# Nanobody design against a Uma2 family endonuclease

The target is a Uma2 family endonuclease from the PVC group of bacteria, possibly a single domain of the full protein. Its site combines strands, loops and short helical stretches, with acidic side chains and exposed backbone beside a few hydrophobic residues. The binder is a 113-residue nanobody. Every structure here is computed, and every gain, loss or tie in binding is an estimate rather than a measurement.

Target sequence: MFRPALQNRFCEDNISRRRLRFLAYLAGVPITIELPDLETQTSFNLARWAEILADPRLATLPDRIETDRYGRIVMTPPPGFVHSDRQGRIIGLLNERLRDGNALPECPLSTADGVKAIDVAWLAKGRAEFRDRPLVLTSAPEICIEVLSPSNRTAELTEKRALYFDAGATEVWICNLDGTTSFFVAPDHQVSTSSLCATFPQIIP

Starting nanobody: DVQLQASGGGSVQAGGSLRLSCVASQNVSDFYEVGWYRQVPGSQRERVALILFDRTFYAGSVEGRFTISRDNAKNSIYLQMNNLKPEDSAVYYCRAKDDGLYWGQGTQVTVSS

Computed backbone of the complex, before any changes:
């Protein structure tokens, strides 16, 4: 979306947004203002993630680590049994039903808000990452799945769906606390079944 | 630096047809996923059709009416839109993915009743 008469945005060192440009006026003279793009945030995220992985003090902690757009460390407790069990079951089902890809746990993805750890990711076979083995993905898995725990906040989940779609996810799924699966094709557009995996069960025990 | 150039939009009466084209600056066979998305003002972009390797998928609202294809020789991705409805009016964007994510510029489709 653009312009106070036409389009609007801002710029900061550690903040990344989708590439936006807008026309503004200063004393009647048009100027173009450019906000940092996703590529700038991506470079920052990759460098920061490499620092985190190399830090021996972080290696001894049991916590899950993510970053925000400023490179700050966001820690969460290790998962409980139900979360881990559902995560494993979803991986098994995807590998069984979508044989032209691989499902994996705890997939790091560079996003507009730092590096996020996707609970379960399904990546189509032949993606270059399986050969190149990067520290973090820069293009989202085709399916990104969050497995809820009681500690998750609604705002966090809404934000993650938007971030994953922004990074190129084709579908984002939520495995709810009751084991039901919600399928999204856009941040706020839920559908009843996955087109990528139409036989995926509605309930994970 | 992958570039996608979308074209073929326009105005058409309900029941009509349009064919959208998207030309890529590199071999389209190098992408894992190619697709078409659409957006109406005030809404999020929504998936219309995609090719993931050799499989195709469609949004329910367009299935049977739209056909996605690609032509590797022309480095092009197409969306054949038949039996168009006013609800199909939107800006259409092509998208391609490899280890990066690339969007074309939008092309407007307007379907009048």

Numbering runs sequentially along each chain and follows no antibody scheme. Each mutant is made from, and compared with, the best design so far, called the parent.

## CDR1 and CDR3 around the target's Glu142

The Glu33 to Thr change in CDR1 is predicted to hurt binding badly. The binder's Glu33 sits near the like-charged target Glu142 but also hydrogen bonds to target Thr170. The shorter threonine loses that bond and only grazes Glu142, which suggests the bond is worth more than relief from the repulsion.

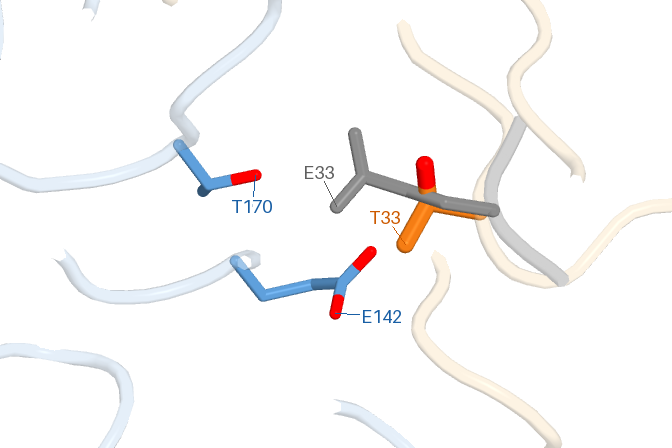
Glu33 to Thr beside target Glu142 and Thr170, with the old side chain in gray, the new one in orange and target residues in blue. Throughout, dashed lines are the polar contacts of just the one model drawn; the description keeps to bonds found in a majority of the models.

For Glu33 to Pro together with Lys97 to Tyr in CDR3, the computed call is that binding is far down. In the parent, Lys97 forms a salt bridge with target Glu142 and hydrogen bonds to the backbone of Ala140 and Gly168, despite the nearby positive Arg127. Tyrosine lacks its charge, and proline cannot supply the Glu33 side-chain bond. The mutant has no reliable pose to show which matters more.

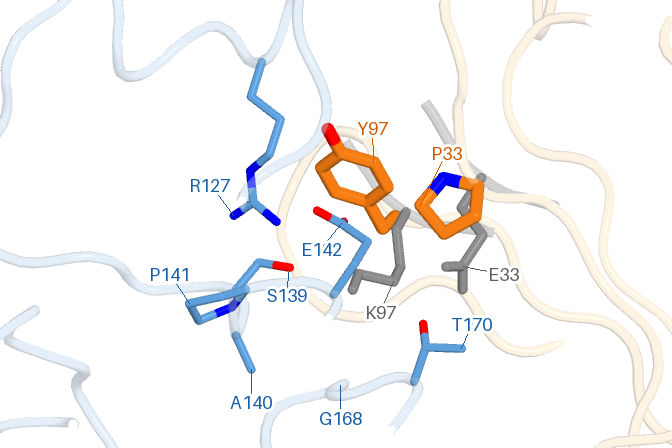
Lys97 to Tyr and Glu33 to Pro, laid onto the parent's pose near target Arg127, Glu142 and Thr170.

The variant combining Lys97 to Tyr with Asp99 to Thr, both in CDR3, is expected to lose much of its affinity. Threonine would remove the charge that the binder's Asp99 holds near target Asp132, but the Lys97 salt bridge goes too, and the complex cannot be modelled with confidence.

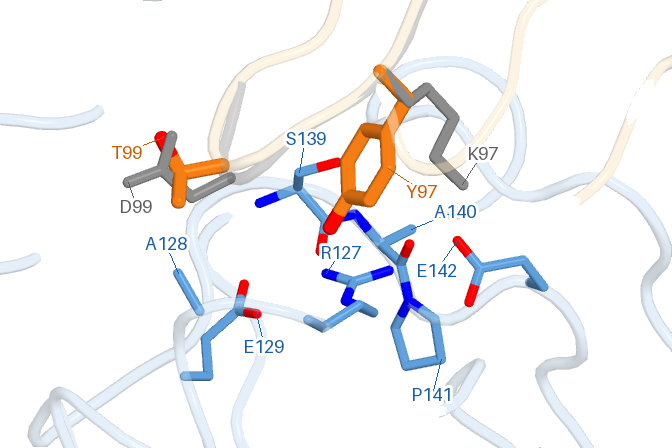
Lys97 to Tyr and Asp99 to Thr, laid onto the parent's pose near target Arg127, Glu129 and Glu142.

Pairing Phe53 to Tyr in CDR2 with Lys97 to Tyr has a strongly unfavorable predicted effect. The parent's Phe53 rests against target Ala124 and Lys125, while the mutant's placement is again uncertain. Tyr97 is the common thread in these double mutants and the likely culprit, though it is never tested alone.

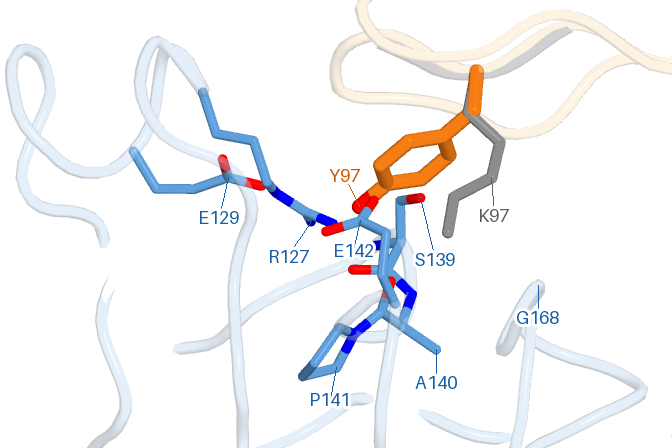
Lys97 to Tyr, laid onto the parent's pose near target Ala140, Glu142 and Gly168.

## The CDR2 face and neighboring loops

The Phe57 to Tyr change in CDR2 is predicted to be about neutral for binding. Either ring lies against target Ser195 and Leu196, and the added hydroxyl finds no partner. The parent stays.

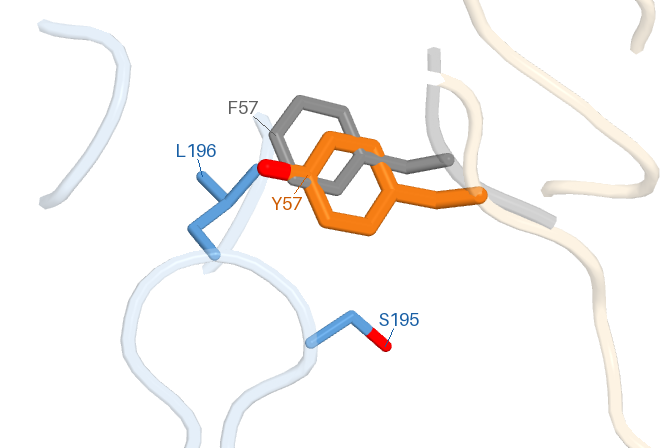
Phe57 to Tyr beside target Ser195 and Leu196.

With Leu52 to Phe in CDR2 and Gly100 to Leu in CDR3, modelled binding is down. Phe52 extends the leucine's contact with target Trp122 to Glu142 and Leu196, while Leu100 only brushes target Thr138 and Ser139, much as glycine brushed Ser139. Elsewhere, the binder's Arg95 gains a bond to the target Ala169 backbone, its Arg47 leaves Thr170, and the like-charge contacts of Glu33 and Asp99 disappear. These mostly benign shifts do not explain the decline.

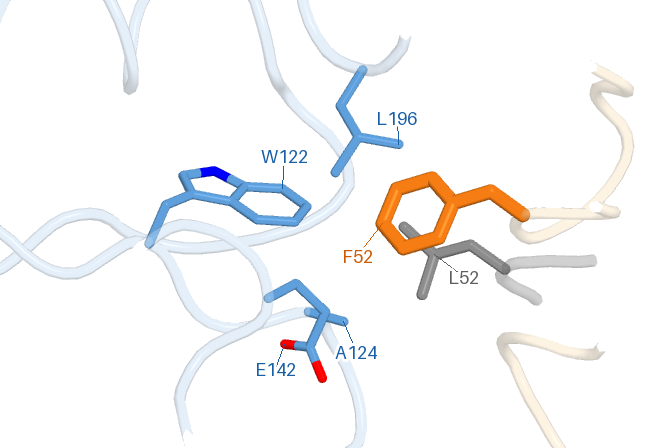
Leu52 to Phe among target Trp122, Ala124, Glu142 and Leu196.

The mutant carrying Tyr32 to Ser in CDR1 and Lys97 to Asn loses predicted affinity. Tyr32 had leaned on target Arg127, and Lys97 had held Glu142. The nanobody now adopts a different pose, with Asn97 bonding to the target Gly71 backbone and lying against Arg72, which Ser32 scarcely reaches. The old residues may help fix the original orientation.

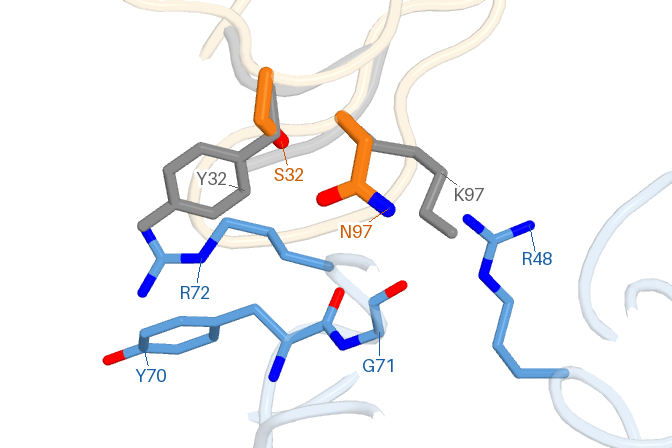
Lys97 to Asn and Tyr32 to Ser, with the old binder laid onto the new pose near target Tyr70, Gly71 and Arg72.

For Phe57 to His, the computed effect on binding is favorable. Histidine keeps the ring contact with target Ser195 and Leu196 and adds a hydrogen bond to the Ser195 backbone. Its ring nitrogen seems to be placed where the tyrosine hydroxyl was not. This mutant becomes the parent.

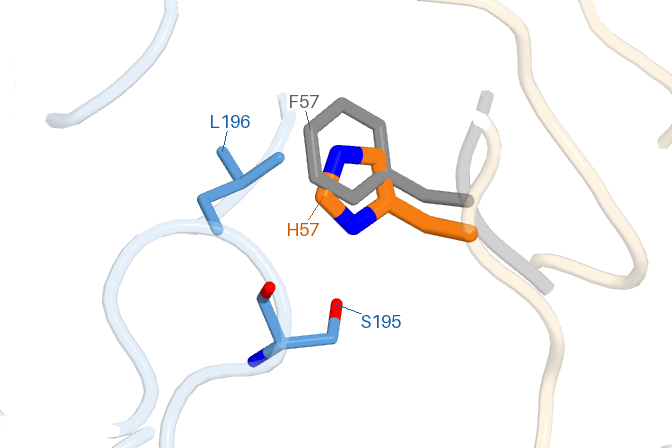
Phe57 to His beside target Ser195 and Leu196.

The Leu50 to Trp change in CDR2 is predicted to hurt binding severely. The binder's Leu50 makes only glancing contact with target Thr170 and Leu196, and tryptophan yields no dependable pose. The gap may be too small for an indole.

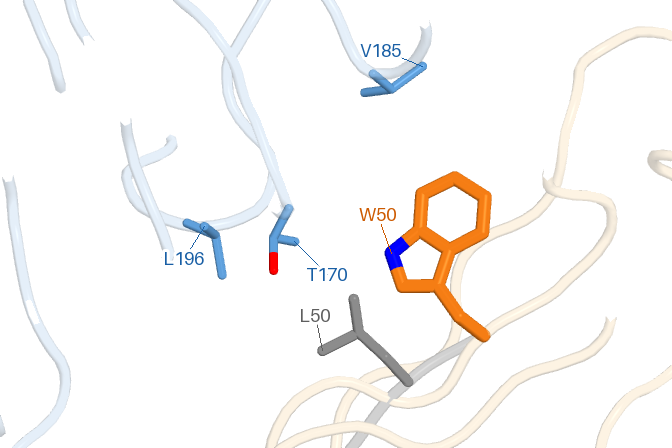
Leu50 to Trp near target Thr170, Val185 and Leu196.

## Contacts with the target's Gly168 loop and Asp100

The prediction for Tyr32 to Phe with Arg95 to Asn in CDR3 is that binding is sharply down. Phe32 retains the tyrosine's current contacts with target Ala124 and Arg127 and adds Glu142. Asn95, however, makes no lasting contact, whereas arginine hydrogen bonds to target Thr170 and the Gly168 backbone. Lost reach at position 95 is the likelier cause, although neither substitution is isolated.

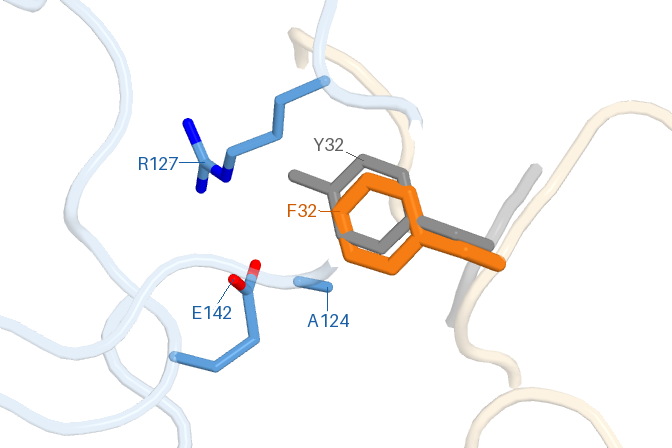
Tyr32 to Phe among target Ala124, Arg127 and Glu142.

The Arg55 to Ser variant, in CDR2, is expected to lose affinity. The parent's Arg55 forms a salt bridge with target Asp100 and bonds to the Leu196 backbone. Serine, short and uncharged, keeps neither.

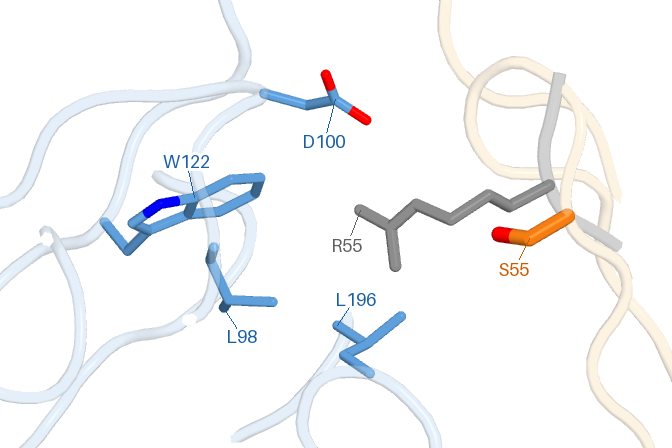
Arg55 to Ser near target Asp100, Trp122 and Leu196.

Arg95 to Tyr plus Asp99 to Tyr is computed to be highly unfavorable for binding. The mutant replaces the arginine that bonds to target Gly168 and Thr170, along with an aspartate resting on target Ala128 near the acidic Glu129 and Asp132. No trustworthy pose emerges, so any benefit from removing that repulsion stays hidden.

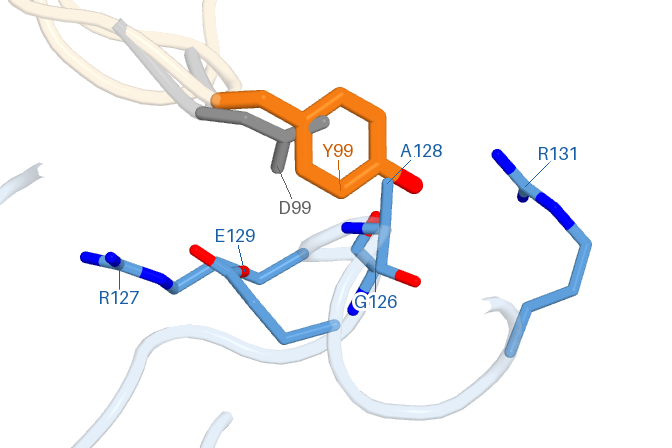
Asp99 to Tyr, laid onto the parent's pose near target Arg127, Ala128 and Glu129.

## CDR3 and the edges of the site

Changing Tyr32 to Asn and, in CDR3, Leu101 to Tyr is predicted to help binding. Asn32 keeps contact with target Ala124 but leaves Arg127. Where leucine met only target Gly168, Tyr101 also covers Ser139 and Ala167 and bonds to the Asp166 backbone. The binder's Lys97 trades its salt bridge for packing against Glu142 and gains a bond to Ser139, while Asp99 is no longer close to Asp132. The broader contact may contribute, but the credit cannot be divided. Both substitutions pass into the new parent.

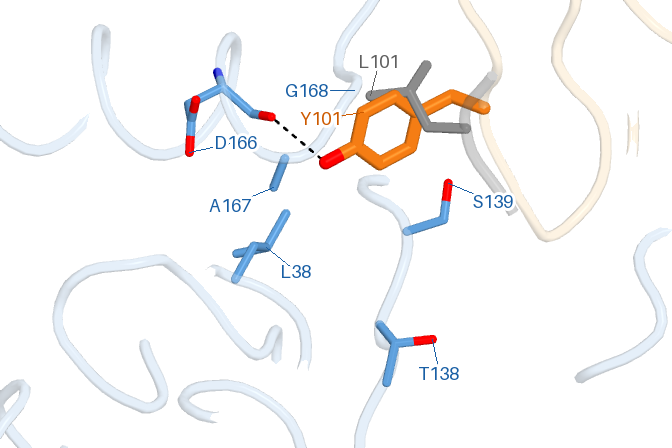
Leu101 to Tyr beside target Ser139, Asp166, Ala167 and Gly168.

For Arg55 to Leu with Lys97 to Val, the modelled verdict is that binding is far down. Hydrophobic side chains can replace neither the Arg55 salt bridge to target Asp100 nor the Lys97 bonds to Ser139, Ala140 and Gly168. The pose is too uncertain to interpret further.

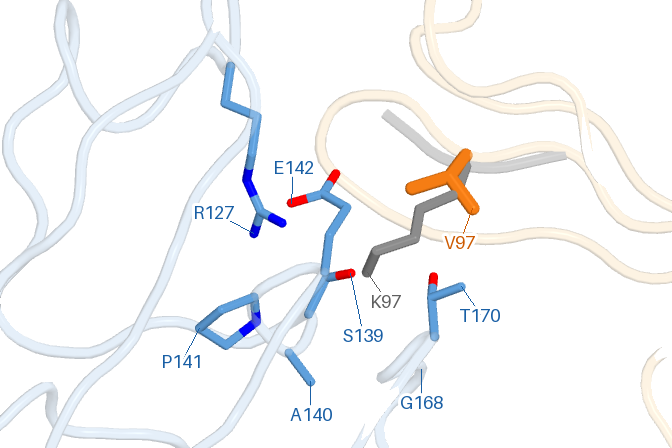
Lys97 to Val, laid onto the parent's pose near target Ser139, Ala140, Glu142 and Gly168.

The mutant with Phe53 to Asn and Tyr101 to Leu gains predicted affinity. Phe53 had packed against target Asp100, Ala124 and Lys125, whereas asparagine hydrogen bonds to both the side chain and backbone of Asp100. The restored Leu101 falls back to Gly168 alone. Meanwhile the binder's Asn32 reaches Arg127, its framework Glu46 bonds to His189, and Lys97 swaps its Ser139 bond for the Glu142 salt bridge. An amide plausibly suits the polar Asp100 better than a phenyl ring does, though the two substitutions are not tested separately. Both are kept.

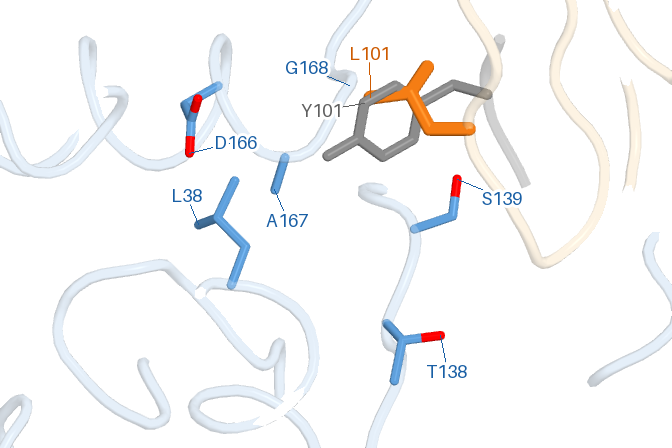
Tyr101 to Leu beside target Ser139, Asp166, Ala167 and Gly168.

## The whole interface

This last mutant is the best overall, with a confidently modelled interface and predicted binding far better than at the start. Its net substitutions are Tyr32 to Asn, Phe53 to Asn and Phe57 to His.

Final nanobody: DVQLQASGGGSVQAGGSLRLSCVASQNVSDFNEVGWYRQVPGSQRERVALILNDRTHYAGSVEGRFTISRDNAKNSIYLQMNNLKPEDSAVYYCRAKDDGLYWGQGTQVTVSS

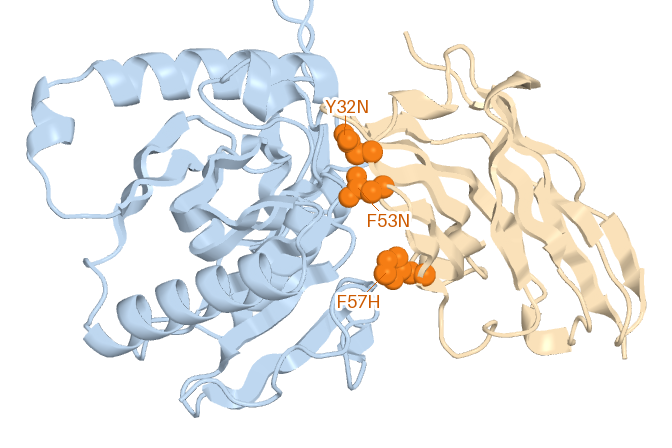
The final complex, with the target in pale blue, the binder in pale orange and side chains that differ from the start as orange spheres.

The predictions favor long, charged side chains at the binder's core contacts: Glu33 for target Thr170, Arg55 for Asp100, Arg95 for Gly168 and Thr170, and Lys97 for Glu142 and the nearby backbone. Single substitutions support the first two, while the case for Arg95 and Lys97 rests on double mutants. The binder's framework Gln44 and Arg47 also hold target Asp188 and Glu171, but are never varied.

Around that core, the models favor compact hydrogen-bonding residues: His57 against target Ser195 and, less certainly, Asn53 at Asp100 and Asn32 at the Lys125 backbone. Binder position 101 accommodates leucine or tyrosine. The predictions argue against added bulk at position 50, the pairing of Phe52 with Leu100, and giving up a hydrogen bond just to remove a like charge.